Designing a minibinder against a phage-related protein from Desulfovibrionales

This site asks a binder to handle two kinds of surface at once. One is the edge of a beta strand, with backbone groups available for hydrogen bonding. The other is a helical face where nonpolar side chains lie among glutamates and lysines, so covering it also means accommodating charges.

The target sequence, which may be one domain of the full protein, is: MWELFLASSTVEQELMELPPEMKARLLKVAELIKTHGLPNVGMPYVRHIQDELWEIRLAGKDAIGRGLYVTLAGKRIVILRFFVKKTRKTPGKEIRTALERLRSISDETLRGIEGRNSKRS

The starting binder, 91 residues long, is: EKIIKLKFLDKYIKFIKKFIKYIKKSLSRKNFKSSDSSKKEIKKEFKKFKKFLKKYFKFHFSGSSGSTKKNQMQLILAYFKFELKELLKEQ

In silico complex, binder last:
């Protein structure tokens, strides 16, 4: 079963500051991932950015919302950054922020998220 | 800084999907033709279900509470409102 995590309380606060329609979009994408598996969700819901970093599209009517995430072993998703942008291109500063947050997660915490007990399909 | 699992969402999303399915079925049987009449009835049911979700959430987490649990309820209600809005567009 796919599981979703927020990297910190900072990321949680970013989520809570999004417009309601973007919050709802996150939950719809999460539902799709858990029902069908992340590999079957694909475009236009998620997009590869660079290296291990991916984005979830939270587009609202008038604004472009994004969540930047990585996947970990054991069908785990860790969301590192939520933001709203005016253009389609993800700003480099958002990518840098997400990667800095990823580096700040201890190896012990990452291994705990990956879960040694996720061997069942 | 602690990792936050979004685990409570699964349970409440299932409740909401079942409720939306129930509302769709009820609207079909009642032959609501007017969009305004359908919206009024759906808003009343939304308020009832919202109170149920809040009461159920407080009951389950009485004695232990955190901003994360309150925030997850807020997300669930945003999802519910969005789904209800989409249902109203179909009417």
């Amino acid at each position: 079963m796919w599981e979703l995590f927020l990297a910190s309380s900072t990321v949680e606060q970013e989520l809570m500051e999004l417009p309601p329609e973007m919050k709802a979009r996150l939950l719809k994408v999460a539902e799709l991932i858990k029902t069908h598996g992340l590999p079957n969700v694909g475009m236009p819901y998620v997009r590869h950015i660079q290296d291990e970093l991916w984005e979830i599209r939270l587009a609202g009517k008038d604004a472009i919302g994004r969540g930047l995430y990585v996947t970990l072993a054991g069908k785990r998703i860790v969301i590192l950054r939520f933001f709203v942008k005016k253009t389609r291109k993800t700003p480099g500063k958002e990518i840098r922020t997400a990667l800095e947050r990823l580096r700040s997660i201890s190896d012990e915490t990452l291994r705990g998220i990956e879960g040694r007990n996720s061997k069942r399909s | 800084e602690k990792i936050i699992k979004l685990k409570f969402l699964d349970k409440y999303i299932k409740f909401i999907k079942k409720f939306i399915k129930y509302i769709k079925k009820s609207l079909s049987r009642k032959n609501f033709k007017s969009s305004d009449s359908s919206k009024k009835e759906i808003k009343k049911e939304f308020k009832k279900f919202k109170k149920f979700l809040k009461k159920y959430f407080k009951f389950h987490f009485s004695g232990s509470s955190g901003s994360t649990k309150k925030n997850q309820m807020q997300l669930i209600l945003a999802y519910f409102k969005f789904e209800l809005k989409e249902l109203l567009k179909e009417q």

All structures here are predicted, and every effect on binding is computed from them rather than measured. In the starting model, the binder's N-terminal loop runs along the target's strand, while its first and third helices lie against the helical face. Each step is built on, and compared with, the best design so far.

Step 1 puts phenylalanine in place of Ala78 and aspartate in place of Glu83, both in the binder's third helix. Ala78 rests against the target's Pro20 and Lys23, and Glu83 only grazes its Lys28. The variant is far less likely to bind, by the model, and has no reliable placement on the target. A ring may be too bulky for the alanine's spot, but the two replacements cannot be judged separately.

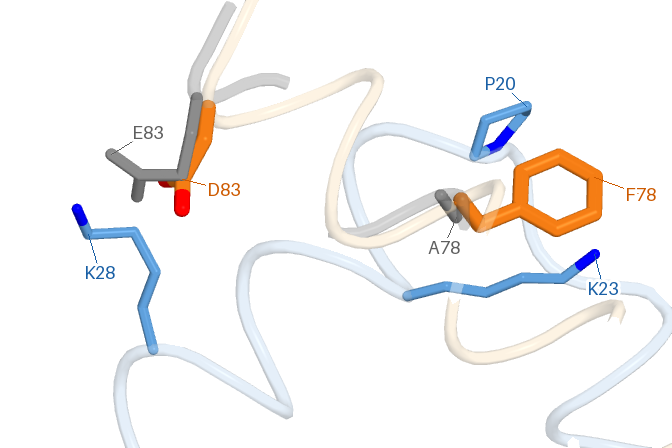
Phenylalanine in place of Ala78 and aspartate in place of Glu83, laid onto the earlier pose by the target's Pro20, Lys23 and Lys28, with old side chains gray, new ones orange and target residues blue. Only one of the repeated predictions is pictured each time, with dashes for its possible hydrogen bonds; the text goes by what most predictions agree on, which may be fewer bonds.

Step 2 tries arginine in place of Glu86, further along that helix and without lasting contact with the target. Predicted affinity is about the same. The arginine finds no partner either, which probably explains why reversing the charge matters so little.

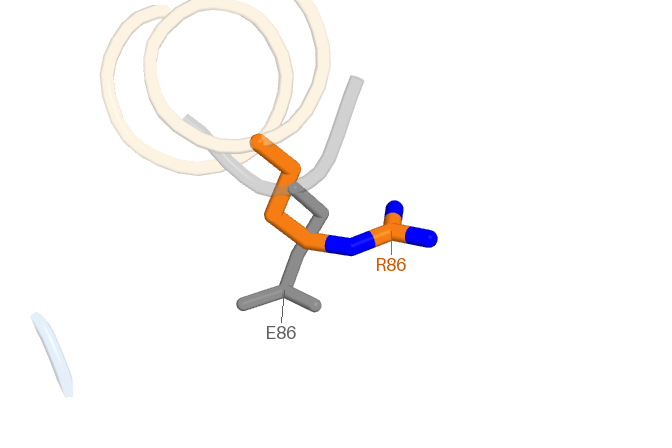
Arginine in place of Glu86, with no target residue close enough to draw.

Step 3 has leucine in place of Ile3, a binder loop residue lying against the target's Phe5, Ala7, Ile105, Thr109 and Ile113. Computed binding hardly moves. Leucine gives up the target's isoleucines but reaches its Val78, and the binder's Ile4 picks up the target's Ser8. One nonpolar fit seems to be traded for a comparable one.

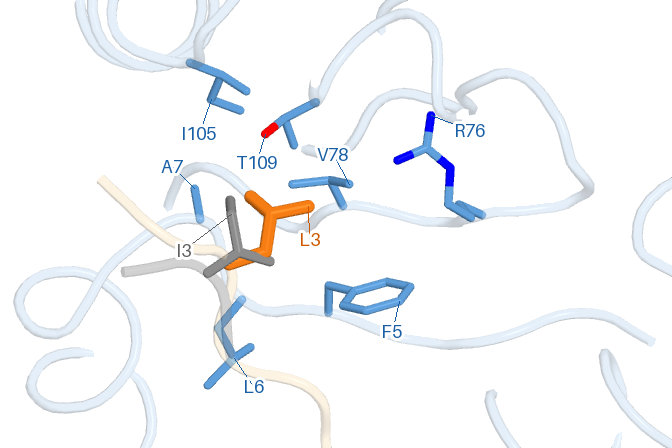
Leucine in place of Ile3, among target residues including Phe5, Ala7, Val78, Ile105 and Thr109.

Step 4 puts arginine in place of Asn71, which sits in the third helix, hydrogen bonds to the target's Glu12 and touches its Met16. The modelled interaction gets weaker. Arginine stays against both residues and forms a salt bridge with Glu12. An ion pair made by a long, flexible side chain may be worth less here than the compact amide's hydrogen bond.

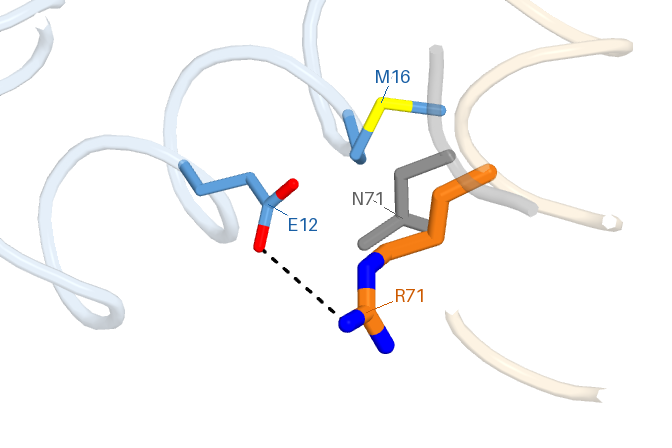
Arginine in place of Asn71, beside the target's Glu12 and Met16.

Step 5 combines methionine in place of Leu6 with serine in place of Asn71, the partner of the target's Glu12. The binder's Leu6 pairs its backbone with the target's Leu4 and leans on the target's Leu4 and Leu6. Predicted affinity falls. Methionine keeps those contacts, whereas serine retains Met16 but loses Glu12. The missing hydrogen bond is a plausible cause, though methionine may contribute.

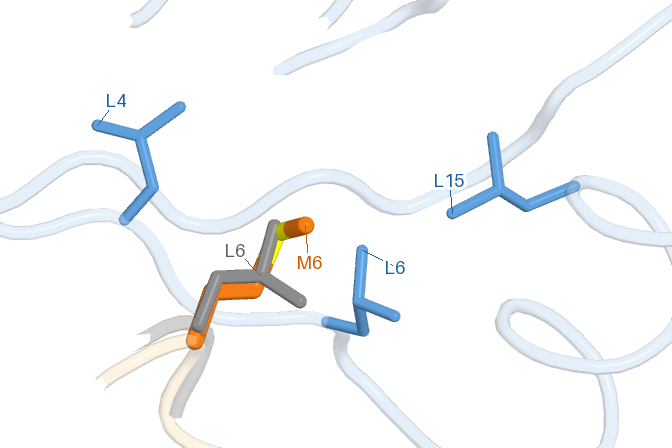
Methionine in place of the binder's Leu6, by the target's Leu4, Leu6 and Leu15.

Step 6 revisits those strand and Glu12 contacts, with glutamate in place of Leu6 and lysine in place of Asn71. Computed binding goes down sharply, and the model settles on no trustworthy pose. Burying a carboxylate among leucines would be costly, but the loss of the asparagine may share the blame.

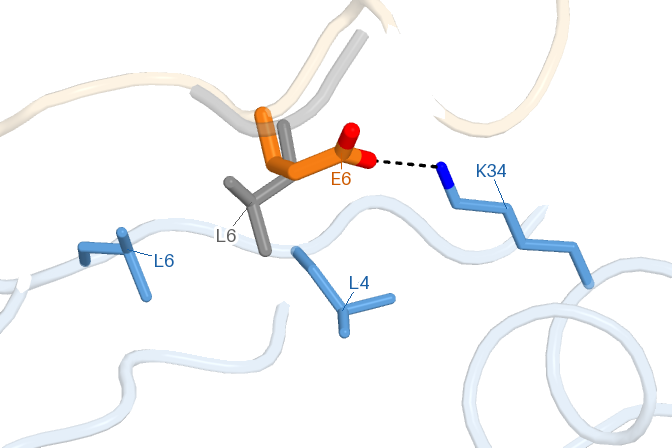
Glutamate in place of the binder's Leu6, near the target's Leu4, Leu6 and Lys34.

Step 7 tests lysine in place of Glu83, which brushes the target's Lys28. The design is about as likely to bind as before, by the model. The new lysine sits near Lys28 despite their shared charge, perhaps because both can relax into solvent.

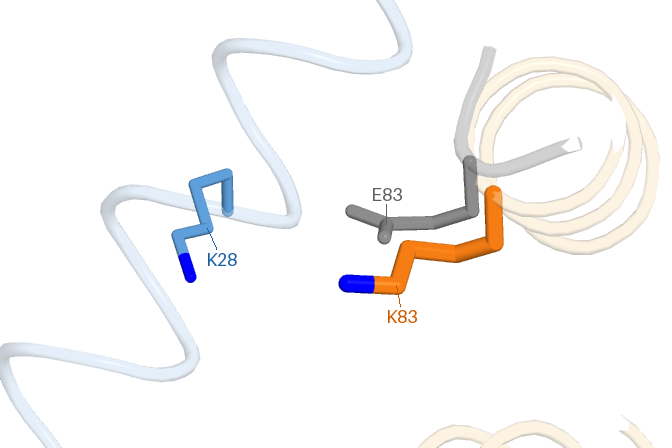
Lysine in place of Glu83, next to the target's Lys28.

Step 8 brings proline in place of Ala78 and leucine in place of Tyr79. The alanine meets the target's Pro20 and Lys23, and the tyrosine covers its Leu27 and Lys28. The modelled interaction gets much weaker. Proline keeps only Pro20, leucine shifts to Ala24 and Leu27, and the binder's Asn71 no longer packs against Glu12. Proline could distort the helix and leucine lacks the ring's reach, so either might be responsible.

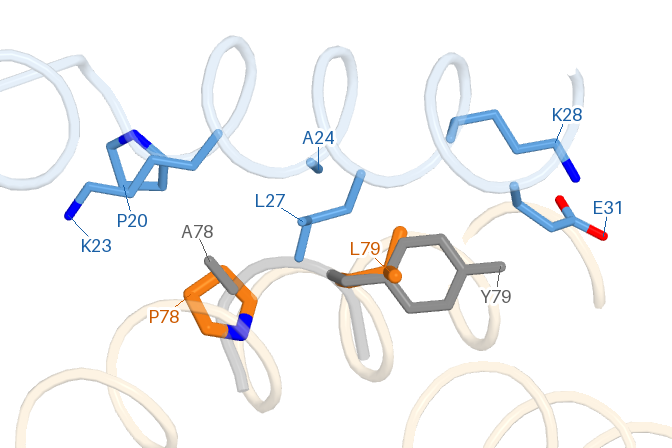
Proline in place of Ala78 and leucine in place of Tyr79, facing the target's Pro20, Lys23, Ala24, Leu27, Lys28 and Glu31.

Step 9 puts isoleucine in place of Leu75, a third-helix residue nestled against the target's Leu15, Met16 and Lys23. Predicted affinity drops. Isoleucine exchanges Lys23 for Leu27, and the hydrogen bond from the binder's Asn71 to Glu12 disappears. Branching close to the backbone probably changes how the helix seats, even though the side chain is no larger.

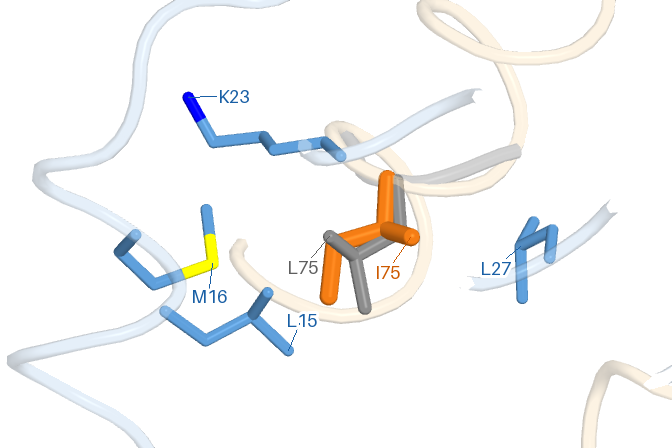
Isoleucine in place of Leu75, against the target's Leu15, Met16, Lys23 and Leu27.

Step 10 pairs alanine in place of Ile4 with aspartate in place of Glu83, at the fringe of the target's Lys28. Ile4 makes a backbone hydrogen bond with the target's Leu6 and touches its Glu12. By the model, binding becomes far less likely, with no dependable pose. Alanine may offer too little surface to hold the loop on the strand. However, aspartate at 83 was also present in step 1 and cannot be cleared.

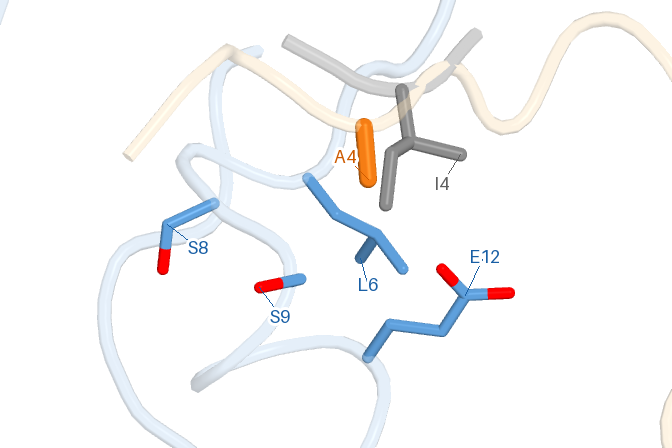
Alanine in place of Ile4, near the target's Leu6, Ser8, Ser9 and Glu12.

Step 11 tries phenylalanine in place of Ile4, at the same spot by the target's Leu6 and Glu12. Computed binding stays level. The ring preserves those contacts and also packs against Leu6. Elsewhere the binder's Lys7 gains a salt bridge to the target's Glu3, while Ile3 loses the target's Ile105 and Asn71 stops packing against Glu12. The gains and losses may simply cancel.

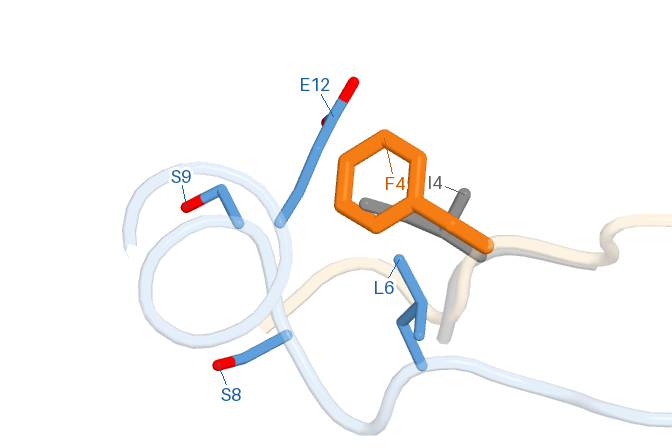
Phenylalanine in place of Ile4, with the target's Leu6, Ser8, Ser9 and Glu12.

Step 12 has alanine in place of Lys17, which forms a salt bridge from the first helix to the target's Glu31. The modelled interaction is essentially unchanged. Alanine makes no persistent contact, suggesting that this ion pair adds little, as is common where water competes for the charges.

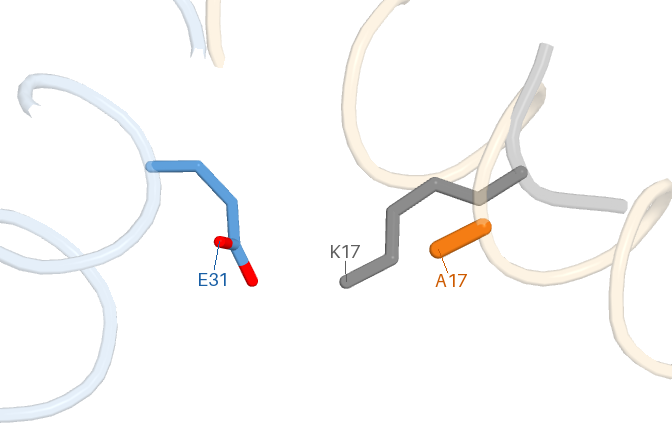
Alanine in place of Lys17, opposite the target's Glu31.

Step 13 puts glutamine in place of Glu1, which touches the target's Ser8, and tryptophan in place of Gln74, which lies on its Met16. Predicted affinity falls. The new glutamine hydrogen bonds to the target's Ser104, and tryptophan scarcely reaches Met16. The large ring may fit poorly, but the shifted N-terminus could matter too.

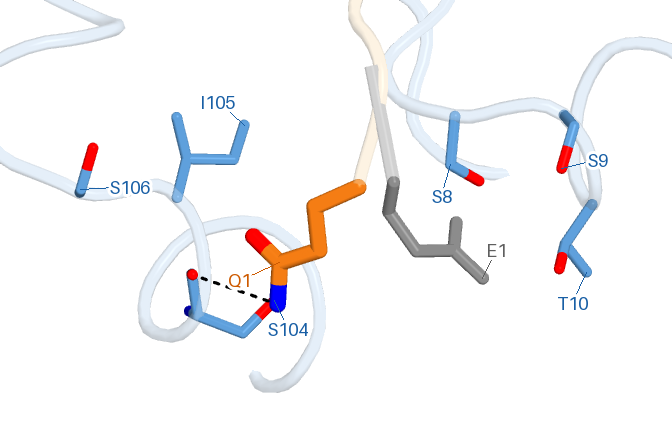
Glutamine in place of Glu1, with target residues including Ser8, Ser9 and Ser104.

Step 14 tries serine in place of Lys5, a loop residue that lies on the target's Phe5 and forms a salt bridge with its Glu3. Computed binding goes up, and this becomes the best design so far. Serine keeps Phe5, the binder's Lys7 takes over the salt bridge, and Asn71 loses its packing against Glu12. The Lys7 bridge also appeared in step 11 without benefit, so the gain may owe more to a short side chain settling easily beside the strand.

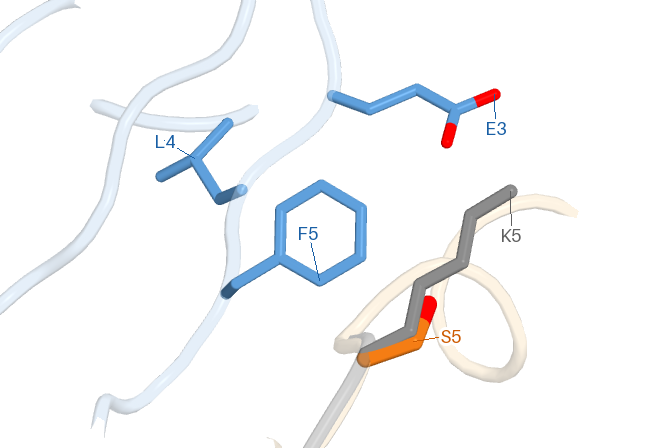
Serine in place of Lys5, alongside the target's Glu3, Leu4 and Phe5.

Step 15, with Ser5 carried forward, puts proline in place of Ile3, now touching the target's Phe5, Ala7, Thr109 and Ile113. Predicted affinity holds steady. Proline keeps only Thr109 and Ile113, while the binder's Glu1 gains hydrogen bonds to the target's Ser9, which may make up for the lost packing.

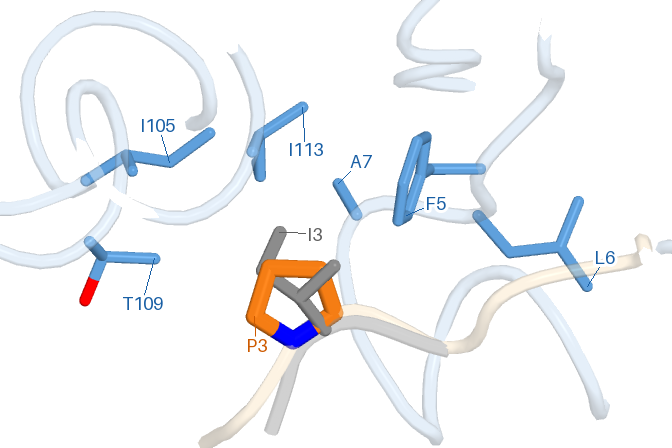
Proline in place of Ile3, near target residues including Phe5, Ala7, Thr109 and Ile113.

Step 16 combines aspartate in place of Glu1, by now barely reaching the target's Ser8, with methionine in place of Leu9, which rests on its Leu27 from the first helix. The modelled interaction gets stronger, and both replacements join the best design so far. Aspartate lies against Ser8 and hydrogen bonds to Ser9, and methionine keeps Leu27. The binder's Asp10 and Ile13 stop packing against the target's Lys34 and Glu31, respectively. A better anchored N-terminus is a reasonable explanation, although neither replacement is tested alone.

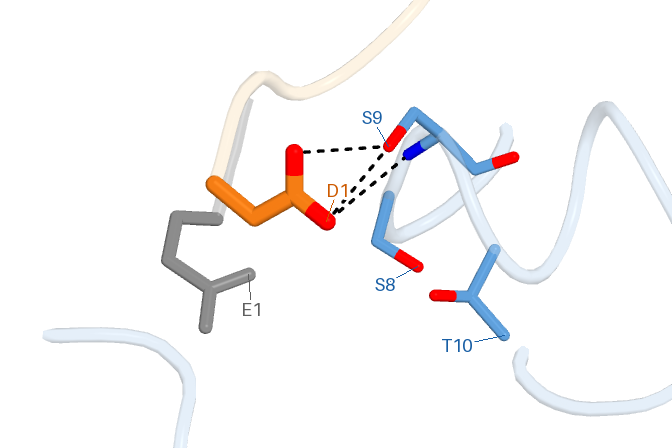
Aspartate in place of Glu1, by the target's Ser8, Ser9 and Thr10.

Step 17 puts tyrosine in place of Ala78, against the target's Pro20 and Lys23. Computed binding goes down. Tyrosine touches the same residues, but the binder's Phe82 loses the target's Arg25 and Lys28. The first helix gains packing on the target's Ala30 and Glu31, while its Asp10 nears the like-charged Glu3. The ring probably props the third helix away from the surface, which would also fit step 1.

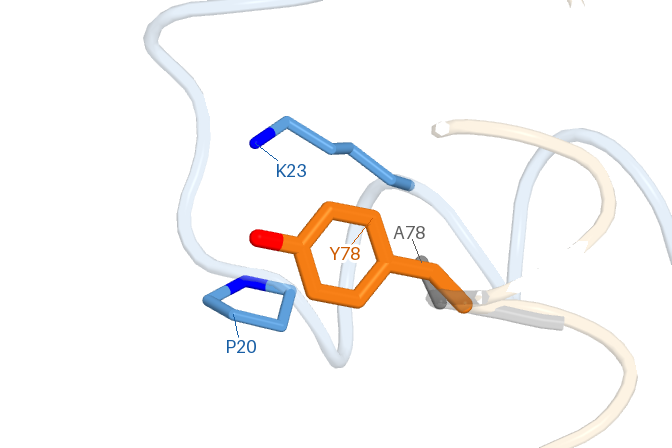
Tyrosine in place of Ala78, against the target's Pro20 and Lys23.

Step 18 joins proline in place of Ile3, on the patch around the target's Phe5, with arginine in place of Glu86, which has no regular partner. The model finds binding neither more nor less likely. Proline loses Ala7 and Ile105, arginine approaches the target's positive Lys28, and the binder's Met9 gains Ala30 and Glu31. Each replacement was also neutral alone, so both positions appear tolerant.

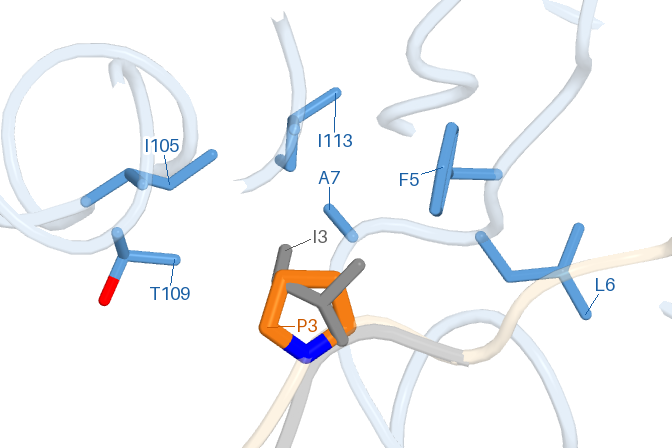
Proline in place of Ile3, shown with target residues including Phe5, Ile105, Thr109 and Ile113.

Step 19 has alanine in place of Ser37, in the binder's second helix and out of steady contact with the target. Predicted affinity barely changes. Alanine also stays clear of the interface, so it presumably has little to influence.

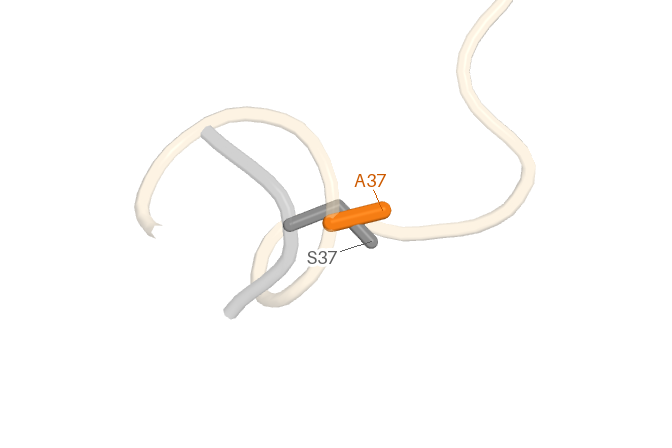
Alanine in place of Ser37, with the old binder laid onto the new pose and no target residue near enough to draw.

The best design overall comes from step 16, with aspartate in place of Glu1, serine in place of Lys5 and methionine in place of Leu9. Its predicted affinity is far above that of the start, and its interface is modelled with confidence.

Its sequence is: DKIISLKFMDKYIKFIKKFIKYIKKSLSRKNFKSSDSSKKEIKKEFKKFKKFLKKYFKFHFSGSSGSTKKNQMQLILAYFKFELKELLKEQ

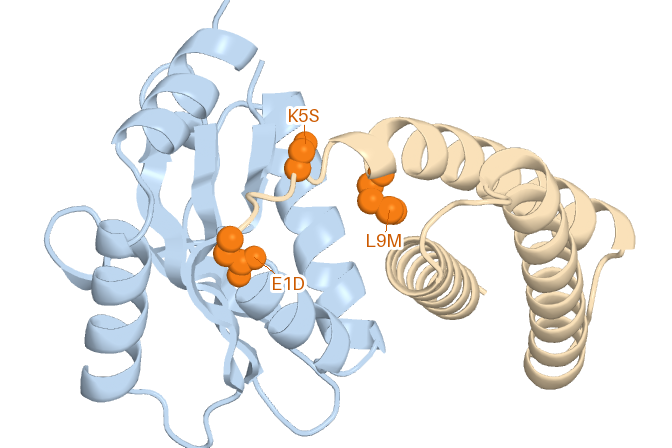
The whole final complex, with the target pale blue, the binder pale orange and side chains that differ from the start as orange spheres.

At the target's strand, the predictions favor a loop that pairs its backbone through binder positions 4 and 6, with sizeable nonpolar side chains at both and a small serine at 5. Position 3 covers the patch around the target's Phe5 and accepts isoleucine, leucine or proline. Aspartate at 1, bonded to the target's Ser9, and methionine at 9, on its Leu27, are favored as a pair.

On the helical face, the predictions favor asparagine at binder position 71 for the target's Glu12, leucine at 75 for its Leu15 and Met16, and alanine at 78 against its Pro20 and Lys23. The binder's Tyr79 and Phe82 complete the cover over the target's Ala24, Arg25, Leu27 and Lys28. They disfavor arginine at 71, isoleucine at 75 and tyrosine at 78. Alanine at 4, glutamate at 6, tryptophan at 74, proline or phenylalanine at 78, leucine at 79 and aspartate at 83 are suspect, though seen only in combinations. Charge at binder positions 17, 83 and 86 makes little computed difference, so close fit appears to matter more here than extra salt bridges.